Client: The target is ThiS, a sulfur carrier protein from Shewanella. The site spans several strands and their adjoining loops, and the binder is an antibody Fv.

Target: MITIKFNGLQEQVGHNPSLLQLIESKEINPKTVALVLNEQVVPRSRWAQIECQDSDKIDIFSAVAGG

Starting design: VH: QVQLVQSGAEVKKPGASVKVSCKAFGYTFLNFFLHWVRQAPGQGLEWVGWILPLMGKTNYAQKFQGRVTMTRDTSISTAYMELSRLRSDDTAVYYCARWLNPGDDLAIWGQGTMVTVSS VL: DIQMTQSPSSVSASVGDRVTIACRASESIFKYLNWYQQRPGKAPQLLIYATSSLQSGVPSRFSGSGSGTDFTLTINSLQPEDFATYYCQQTMSDPRTFGGGTKLEIK

Co-folded model of the target and the binder:
């Protein structure tokens, strides 16, 4: 059991999911968003390889917004 | 060498605007939140907001909403903070900063820009 | 907004002393708490992130602890270079608020 902050909300997850698994569990289309892990942009090609850790901060932004 | 270099000191009259620049060196400017923090003389630190250069997305503290605009020019790795309708209590040193991820040992602050608003 | 309350606002201590500085959040911030050191005329510098993780290059006499709402920075065996102002900051939510600061002065 680890605790992360997802889009500003604290949440517990039962294992160390990959960033991709986390996005898919939220039913978010990976192609529509940018992901920021701990203040740093992570490209989509890396999401399957990076596991969430306790206290990770994950922010999701629409890839078509704000630009 | 990773660093943030800010524009020079400014003296402004009440009602004017100021635009402070912050140029990034030695890291991928697009990929990190850049924060702005100010400190009035003899006072504590106050968070102004952040910009994500990749998208131009911003978030500002409520007290600055409507007076602050954060922008960037990705071609020269430079962020800007503009504060309008200045008043004497906006006199402060303004810092840009890239803050760390957990486990990353690069916490970087610019040298600060003194903005003096004389009444 | 999450308010951060630091205490004491100042402390006078001697080289070799153990000093503790408290920071309290108005609501839970889990472990999302940083500590900064600021020397006069200089930008702040990160000492500790995520409550207890030392920034690279920070001496081991600095330590951080706490969770939820109550946090502590400890300096074991105070050195001359440690006389500065210290700030806590919550990074749980925007605005990323700072404590009011603690000025550490030589006795």
């Amino acid at each position: 059991m680890i605790t992360i902050k997802f889009n500003g909300l604290q949440e517990q997850v039962g294992h160390n999911p990959s960033l991709l698994q986390l996005i898919e569990s939220k039913e978010i289309n990976p192609k529509t968003v940018a992901l920021v892990l701990n203040e740093q942009v992570v490209p989509r090609s890396r999401w399957a390889q990076i596991e969430c850790q306790d206290s990770d901060k994950i922010d999701i932004f629409s890839a078509v917004a704000g630009g | 060498q990773v660093q943030l270099v800010q524009s020079g000191a400014e003296v402004k009259k009440p009602g004017a605007s100021v635009k402070v620049s912050c140029k990034a060196f030695g890291y991928t400017f697009l990929n990190f939140f850049l924060h702005w923090v100010r400190q009035a003389p003899g006072q504590g630190l106050e968070w102004v907001g952040w910009i994500l250069p990749l998208m131009g997305k911003t978030n500002y503290a409520q007290k600055f909403q409507g007076r602050v605009t954060m922008t960037r020019d990705t071609s020269i790795s430079t962020a800007y903070m503009e504060l309008s309708r200045l008043r004497s209590d906006d006199t402060a040193v303004y810092y840009c900063a890239r803050w760390l991820n957990p486990g990353d040992d690069l916490a970087i602050w610019g040298q600060g820009t003194m903005v003096t608003v004389s009444s | 907004d999450i308010q951060m309350t630091q205490s004491p606002s100042s402390v006078s201590a001697s080289v070799g002393d153990r000093v503790t500085i408290a920071c309290r959040a108005s609501e839970s911030i889990f472990k999302y708490l940083n500590w900064y050191q600021q020397r006069p005329g200089k930008a702040p510098q990160l000492l500790i992130y995520a409550t207890s993780s030392l920034q690279s290059g920070v001496p081991s006499r600095f330590s951080g602890s706490g969770s939820g709402t109550d946090f502590t920075l400890t300096i074991n065996s105070l050195q001359p270079e440690d006389f500065a102002t210290y700030y806590c900051q919550q990074t749980m939510s925007d605005p990323r608020t700072f404590g009011g600061g603690t000025k550490l002065e030589i006795k």

Consultant: All structures and binding effects here are computed, with no experimental measurements. H: and L: mark the binder's heavy and light chains, target residues have no prefix, and numbering is sequential along each chain. Each mutant builds on the template, the best design so far.

Client: H:L52 and H:M55 both rest against F61. Would H:L52I with H:M55D beat the template?

Consultant: Probably not; it is predicted to fall far short. No reliable pose emerges, but a charge beside F61 and altered branching could each disturb hydrophobic packing.

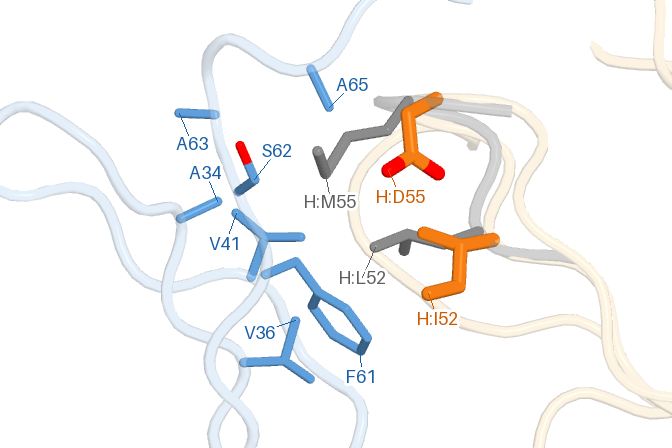
H:L52I and H:M55D near V36, V41 and F61, with old side chains gray, new ones orange and target residues blue. Throughout, dashed lines are the polar contacts of just the one model drawn; the discussion ignores those that don't recur across predictions.

Client: H:N31 touches V41 and pairs with its backbone, while H:F32 lies against Q40. Suppose H:N31D and H:F32Y are introduced. What happens to binding?

Consultant: Little change is predicted, so the template stays. The contacts persist, and the tyrosine adds a hydrogen bond to Q40 without net benefit.

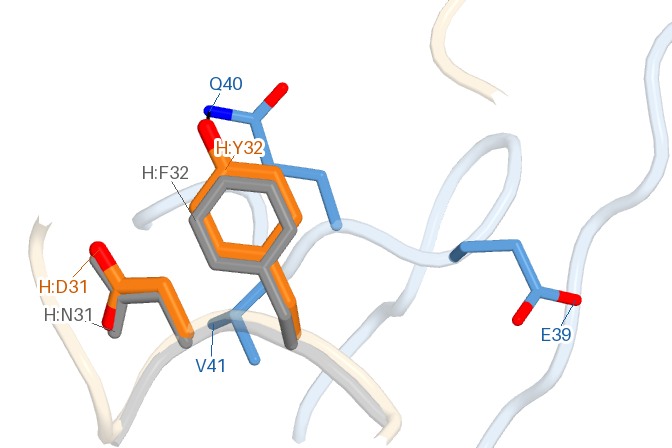
H:N31D and H:F32Y beside Q40 and V41.

Client: Claim: H:N31D alone, at that V41 contact, makes a better binder. Agree or disagree?

Consultant: Agree, it is predicted to bind better and becomes the template. Its contacts are unchanged and don't explain the gain. H:F32Y apparently cancels the benefit despite its extra bond.

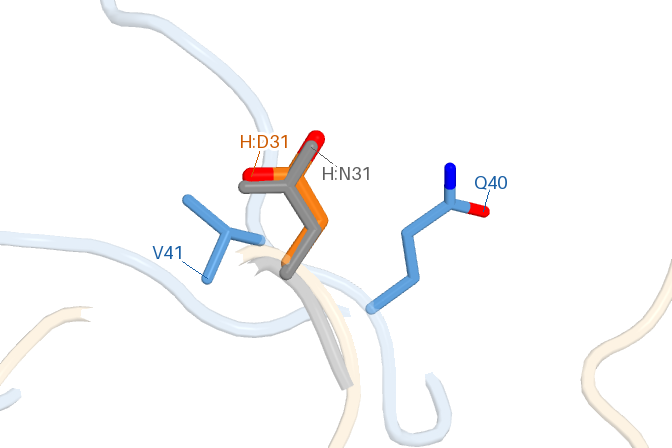
H:N31D beside Q40 and V41.

Client: H:F33 touches V36, E39 and F61, and L:Y32 touches K5, S55 and K57. Is H:F33N with L:Y32W a downgrade?

Consultant: Yes, a large predicted downgrade, with no dependable pose. Lost hydrophobic surface or crowding by tryptophan could be responsible.

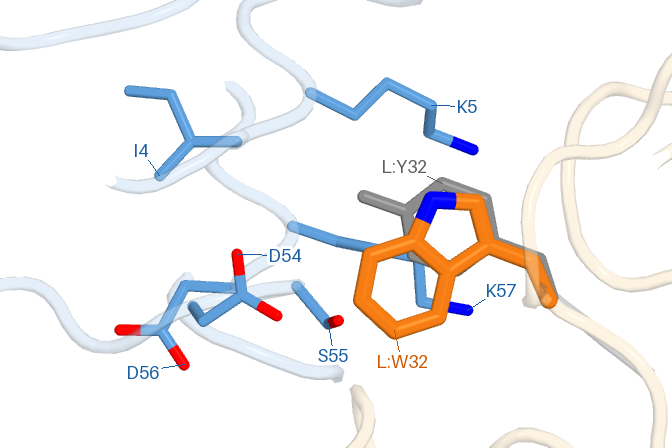
L:Y32W, laid onto the template's pose, near K5, S55 and K57.

Client: Is H:F33I alone, replacing that ring against V36, E39 and F61, worse at binding?

Consultant: No, they're comparable in the predictions. Isoleucine loses V36 and F61 but keeps the packing and backbone hydrogen bond with E39, which may suffice to match phenylalanine.

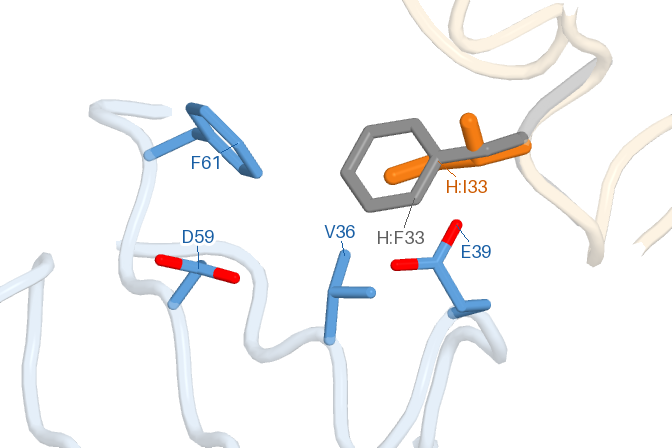
H:F33I among V36, E39, D59 and F61.

Client: H:N101 touches N38 and hydrogen-bonds to Q40; L:K31 forms a salt bridge with D54 and bonds to S55. Would H:N101D with L:K31E lose grip?

Consultant: Yes, its modelled grip loosens greatly, and the pose is uncertain. Glutamate may repel D54, while aspartate lacks asparagine's hydrogen-bond donor.

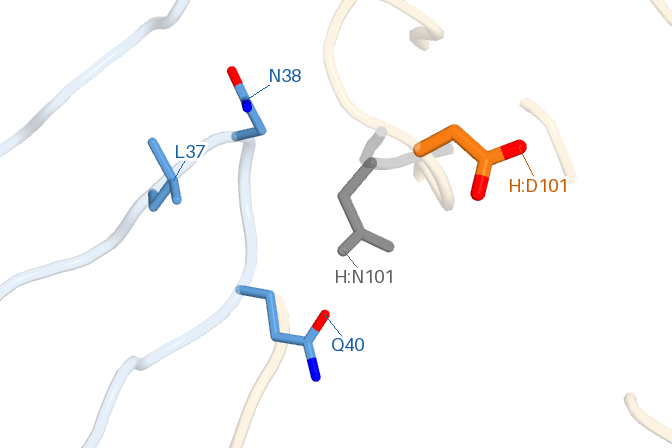
H:N101D near N38 and Q40.

Client: H:D31 pairs with V41, and H:L100 only grazes N38 and E39. Would H:D31I with H:L100R beat the template?

Consultant: Probably not; it is computed to be far weaker. Without a trustworthy pose, contacts cannot say which mutation is responsible.

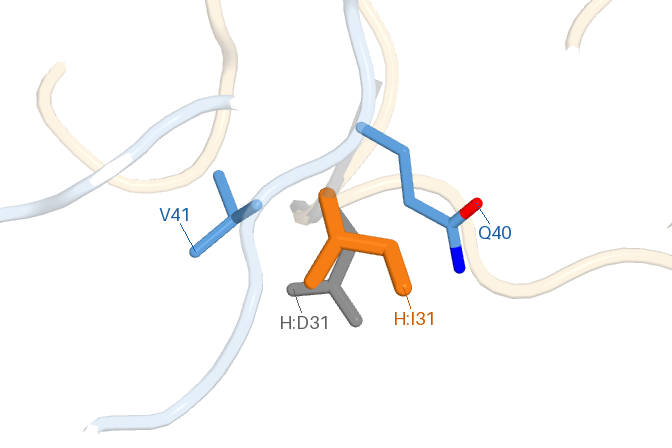
H:D31I beside Q40 and V41.

Client: H:F33 meets V36, E39 and F61; L:M92 touches Q10 and K5, bonding to the latter through its backbone. Suppose H:F33Y and L:M92D go in. What happens?

Consultant: Predicted binding improves greatly, and this becomes the template. Tyrosine keeps the ring's contacts and adds a hydrogen bond to D59. Aspartate forms a salt bridge with K5, and its backbone bonds to K5 and K57, although L:T91 loses its bond to K5. Both look chemically complementary, but this mutant cannot divide the credit.

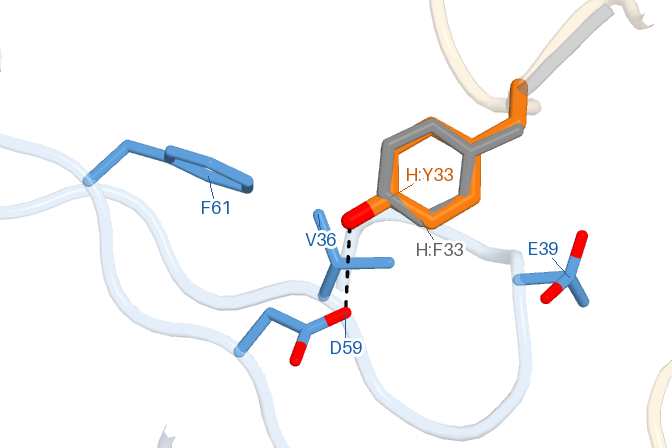
H:F33Y among V36, E39, D59 and F61.

Client: H:L30 just brushes V41, as L:S93 does K5. Claim: H:L30V with L:S93A binds better. Agree?

Consultant: Disagree; it is predicted to be about equal. Both replacements remain marginal contacts, probably too peripheral to matter.

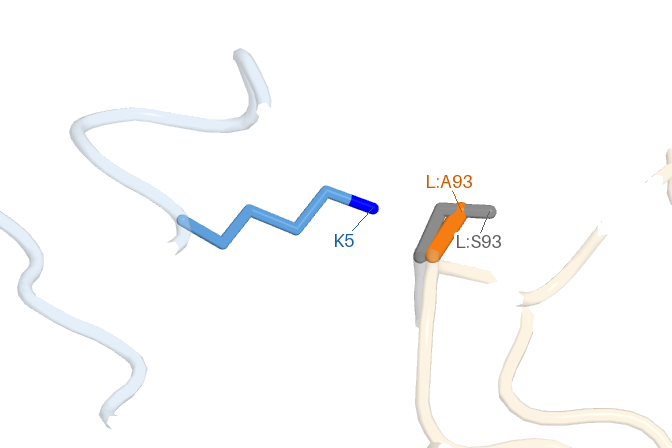
L:S93A near K5.

Client: L:R96 forms a salt bridge with E39 but sits near positively charged K57. Should L:R96Y count as a downgrade?

Consultant: No, the prediction is essentially a lateral move. Tyrosine hardly reaches K57, while H:W99 now meets E39 and L:D92 bonds to Q10. These gains and reduced repulsion may offset the lost bridge.

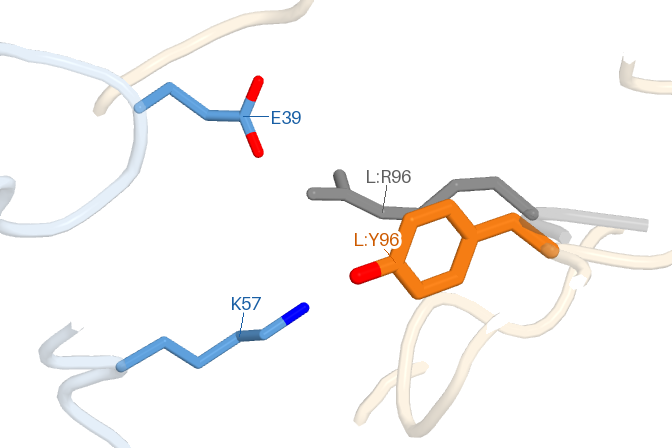
L:R96Y near E39 and K57.

Client: L:Y32 lies against K5, S55 and K57 and bonds to the S55 backbone. Is L:Y32L, with L:R96W at the E39 bridge, worse?

Consultant: Yes, far worse by prediction. Tryptophan touches E39, but leucine only skims S55, L:F30 loses S55, and L:K31 loses its bridge to D54. The tyrosine may brace this whole loop, though its effect isn't isolated.

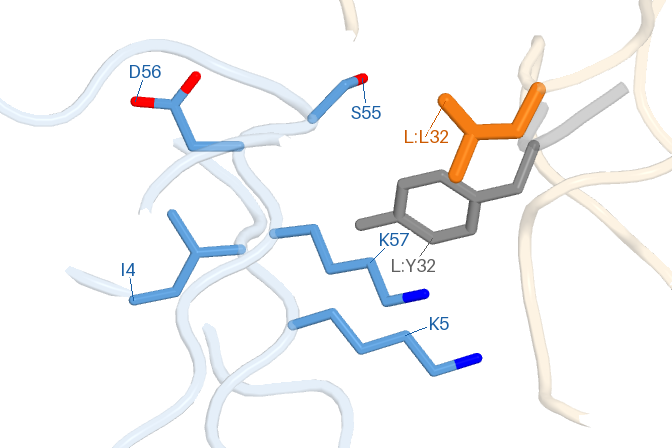
L:Y32L near K5, S55 and K57.

Client: H:Y33 hydrogen-bonds to D59. Would H:Y33F lose grip?

Consultant: Yes, its grip is expected to loosen. Phenylalanine keeps V36, E39 and F61 but cannot make the D59 bond, suggesting that the hydroxyl itself contributes.

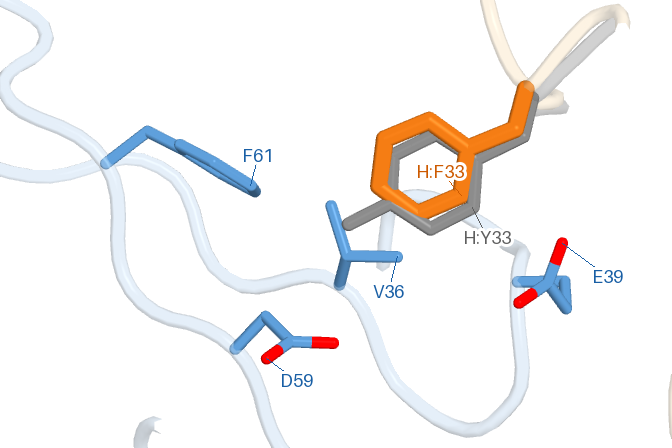
H:Y33F among V36, E39, D59 and F61.

Client: Would L:R96Q, replacing the arginine near E39 and K57, beat the template?

Consultant: Probably not; they're predicted to be even. Glutamine makes no lasting contact, and H:W99 again meets E39. The salt bridge appears dispensable.

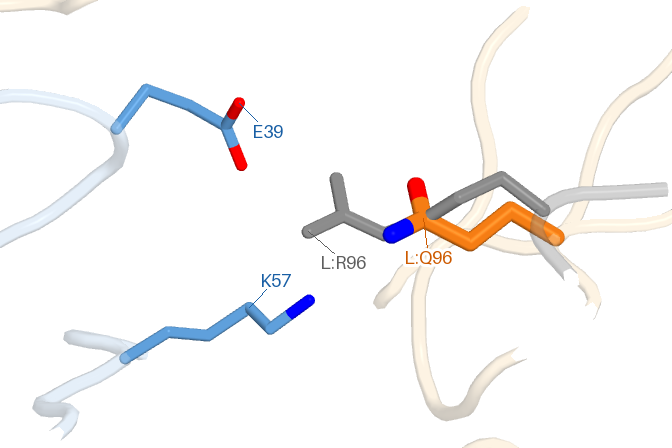
L:R96Q near E39 and K57.

Client: Suppose H:Y33F, at the D59 contact, is combined with L:Y32E, where the ring meets K5, S55 and K57. What happens?

Consultant: Predicted binding weakens greatly. H:F33 lacks both the D59 bond and the E39 backbone bond, glutamate scarcely reaches S55 and K57, and L:F30 loses T3 and S55. The drop exceeds that of H:Y33F alone, suggesting that an acid cannot replace the light-chain ring, even near lysines.

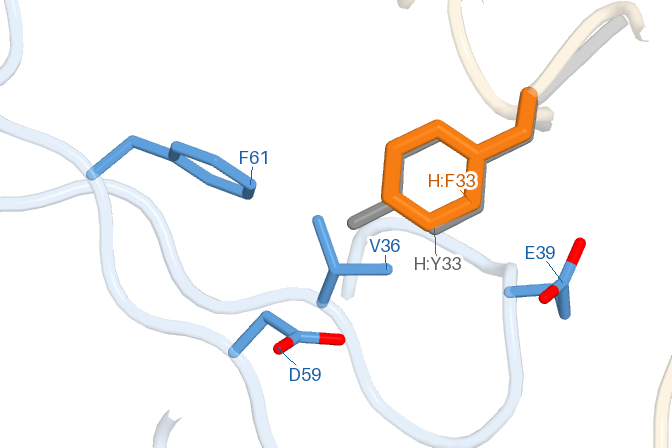
H:Y33F, one of the paired mutations, near E39, D59 and F61.

Client: H:N101 bonds to Q40, and L:K31 pairs with D54. Claim: H:N101L with L:K31T binds better. Agree?

Consultant: Disagree; it is predicted to bind worse. Leucine merely brushes N38 and E39, and threonine bonds to S55. That bond probably cannot make up for the polar contacts lost.

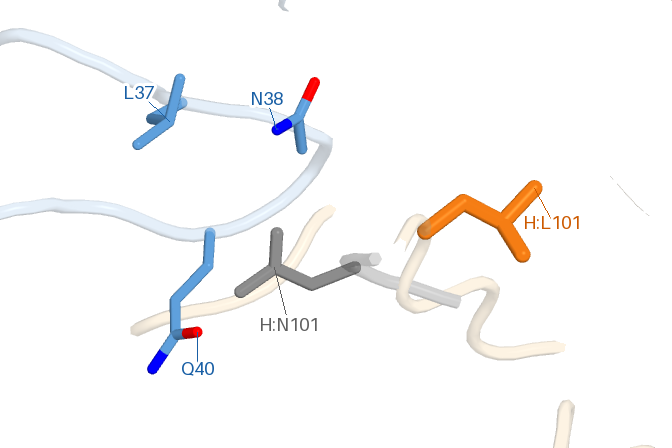
H:N101L near N38 and Q40.

Client: H:Y33 reaches V36, E39, D59 and F61, and L:R96 bridges to E39. Is H:Y33V with L:R96Y a downgrade?

Consultant: Yes, a large one in the predictions. Valine retains only E39, L:Y96 grazes K57, and H:D31 loses its packing against V41. Since L:R96Y alone is neutral, the small valine is the likelier cause.

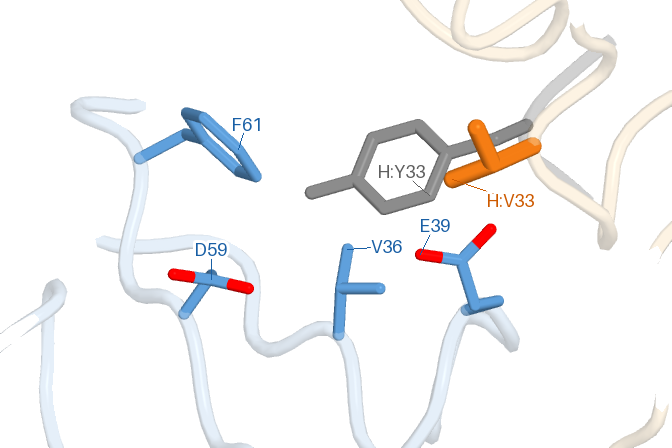
H:Y33V among V36, E39, D59 and F61.

Client: H:M55 rests on F61, and H:L100 lightly contacts N38 and E39. Is H:M55L with H:L100K worse?

Consultant: No, it is predicted to be better, and it becomes the template. Leucine keeps the F61 contact, lysine has no stable target partner, and H:N101 gains a bond to the N38 backbone. Better hydrophobic fit or a shifted loop could explain it; neither mutation is isolated.

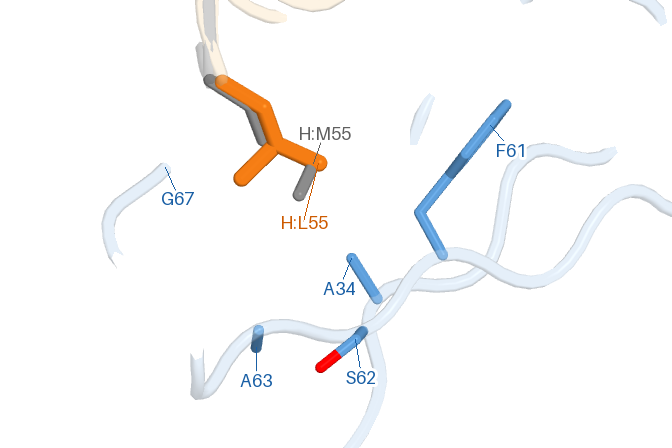
H:M55L near A34, F61 and S62.

Client: H:D31 touches V41 and pairs with its backbone. Would H:D31L lose grip?

Consultant: Yes, its computed grip loosens. Both V41 interactions survive, but H:N101 loses its bond to N38, so the effect may be indirect.

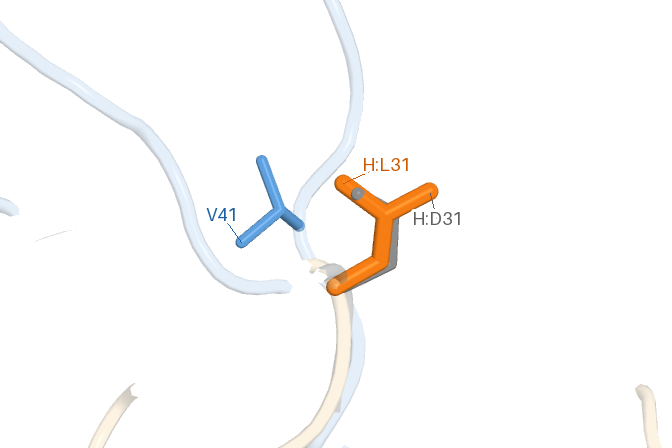
H:D31L beside V41.

Client: Which design is best overall?

Consultant: The one carrying H:N31D, H:F33Y, H:M55L, H:L100K and L:M92D. It is predicted to bind far better than the start, with a confidently modelled interface.

Final design: VH: QVQLVQSGAEVKKPGASVKVSCKAFGYTFLDFYLHWVRQAPGQGLEWVGWILPLLGKTNYAQKFQGRVTMTRDTSISTAYMELSRLRSDDTAVYYCARWKNPGDDLAIWGQGTMVTVSS VL: DIQMTQSPSSVSASVGDRVTIACRASESIFKYLNWYQQRPGKAPQLLIYATSSLQSGVPSRFSGSGSGTDFTLTINSLQPEDFATYYCQQTDSDPRTFGGGTKLEIK

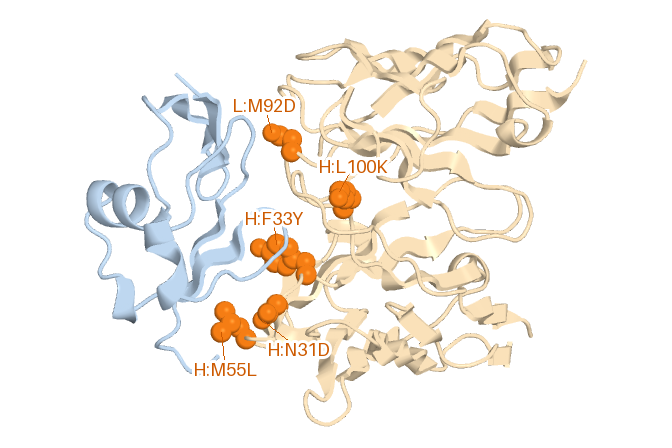
The final complex, with the target pale blue, the binder pale orange and side chains that differ from the start as orange spheres.

Client: What does this target want from a binder?

Consultant: The predictions favor tyrosine at H:33, with its ring against V36 and F61, its backbone paired with E39 and its hydroxyl reaching D59. Around F61 they favor hydrophobic side chains, as in H:W50, H:L52 and H:L55. At H:31, aspartate outperforms asparagine and leucine, and the best design keeps a neutral amide at H:101, near N38 and Q40.

On the light chain, they favor L:Y32 against K5, S55 and K57, along with complementary charges: L:K31 for D54 and L:D92 for K5. That evidence comes from paired mutations. L:96 tolerates tyrosine or glutamine, and H:30 and L:93 accept modest changes.

They argue against removing the H:Y33 hydroxyl or shrinking its ring to valine. With less certainty about individual causes, they also argue against replacing L:Y32 or placing acids at H:55, H:101 or L:31.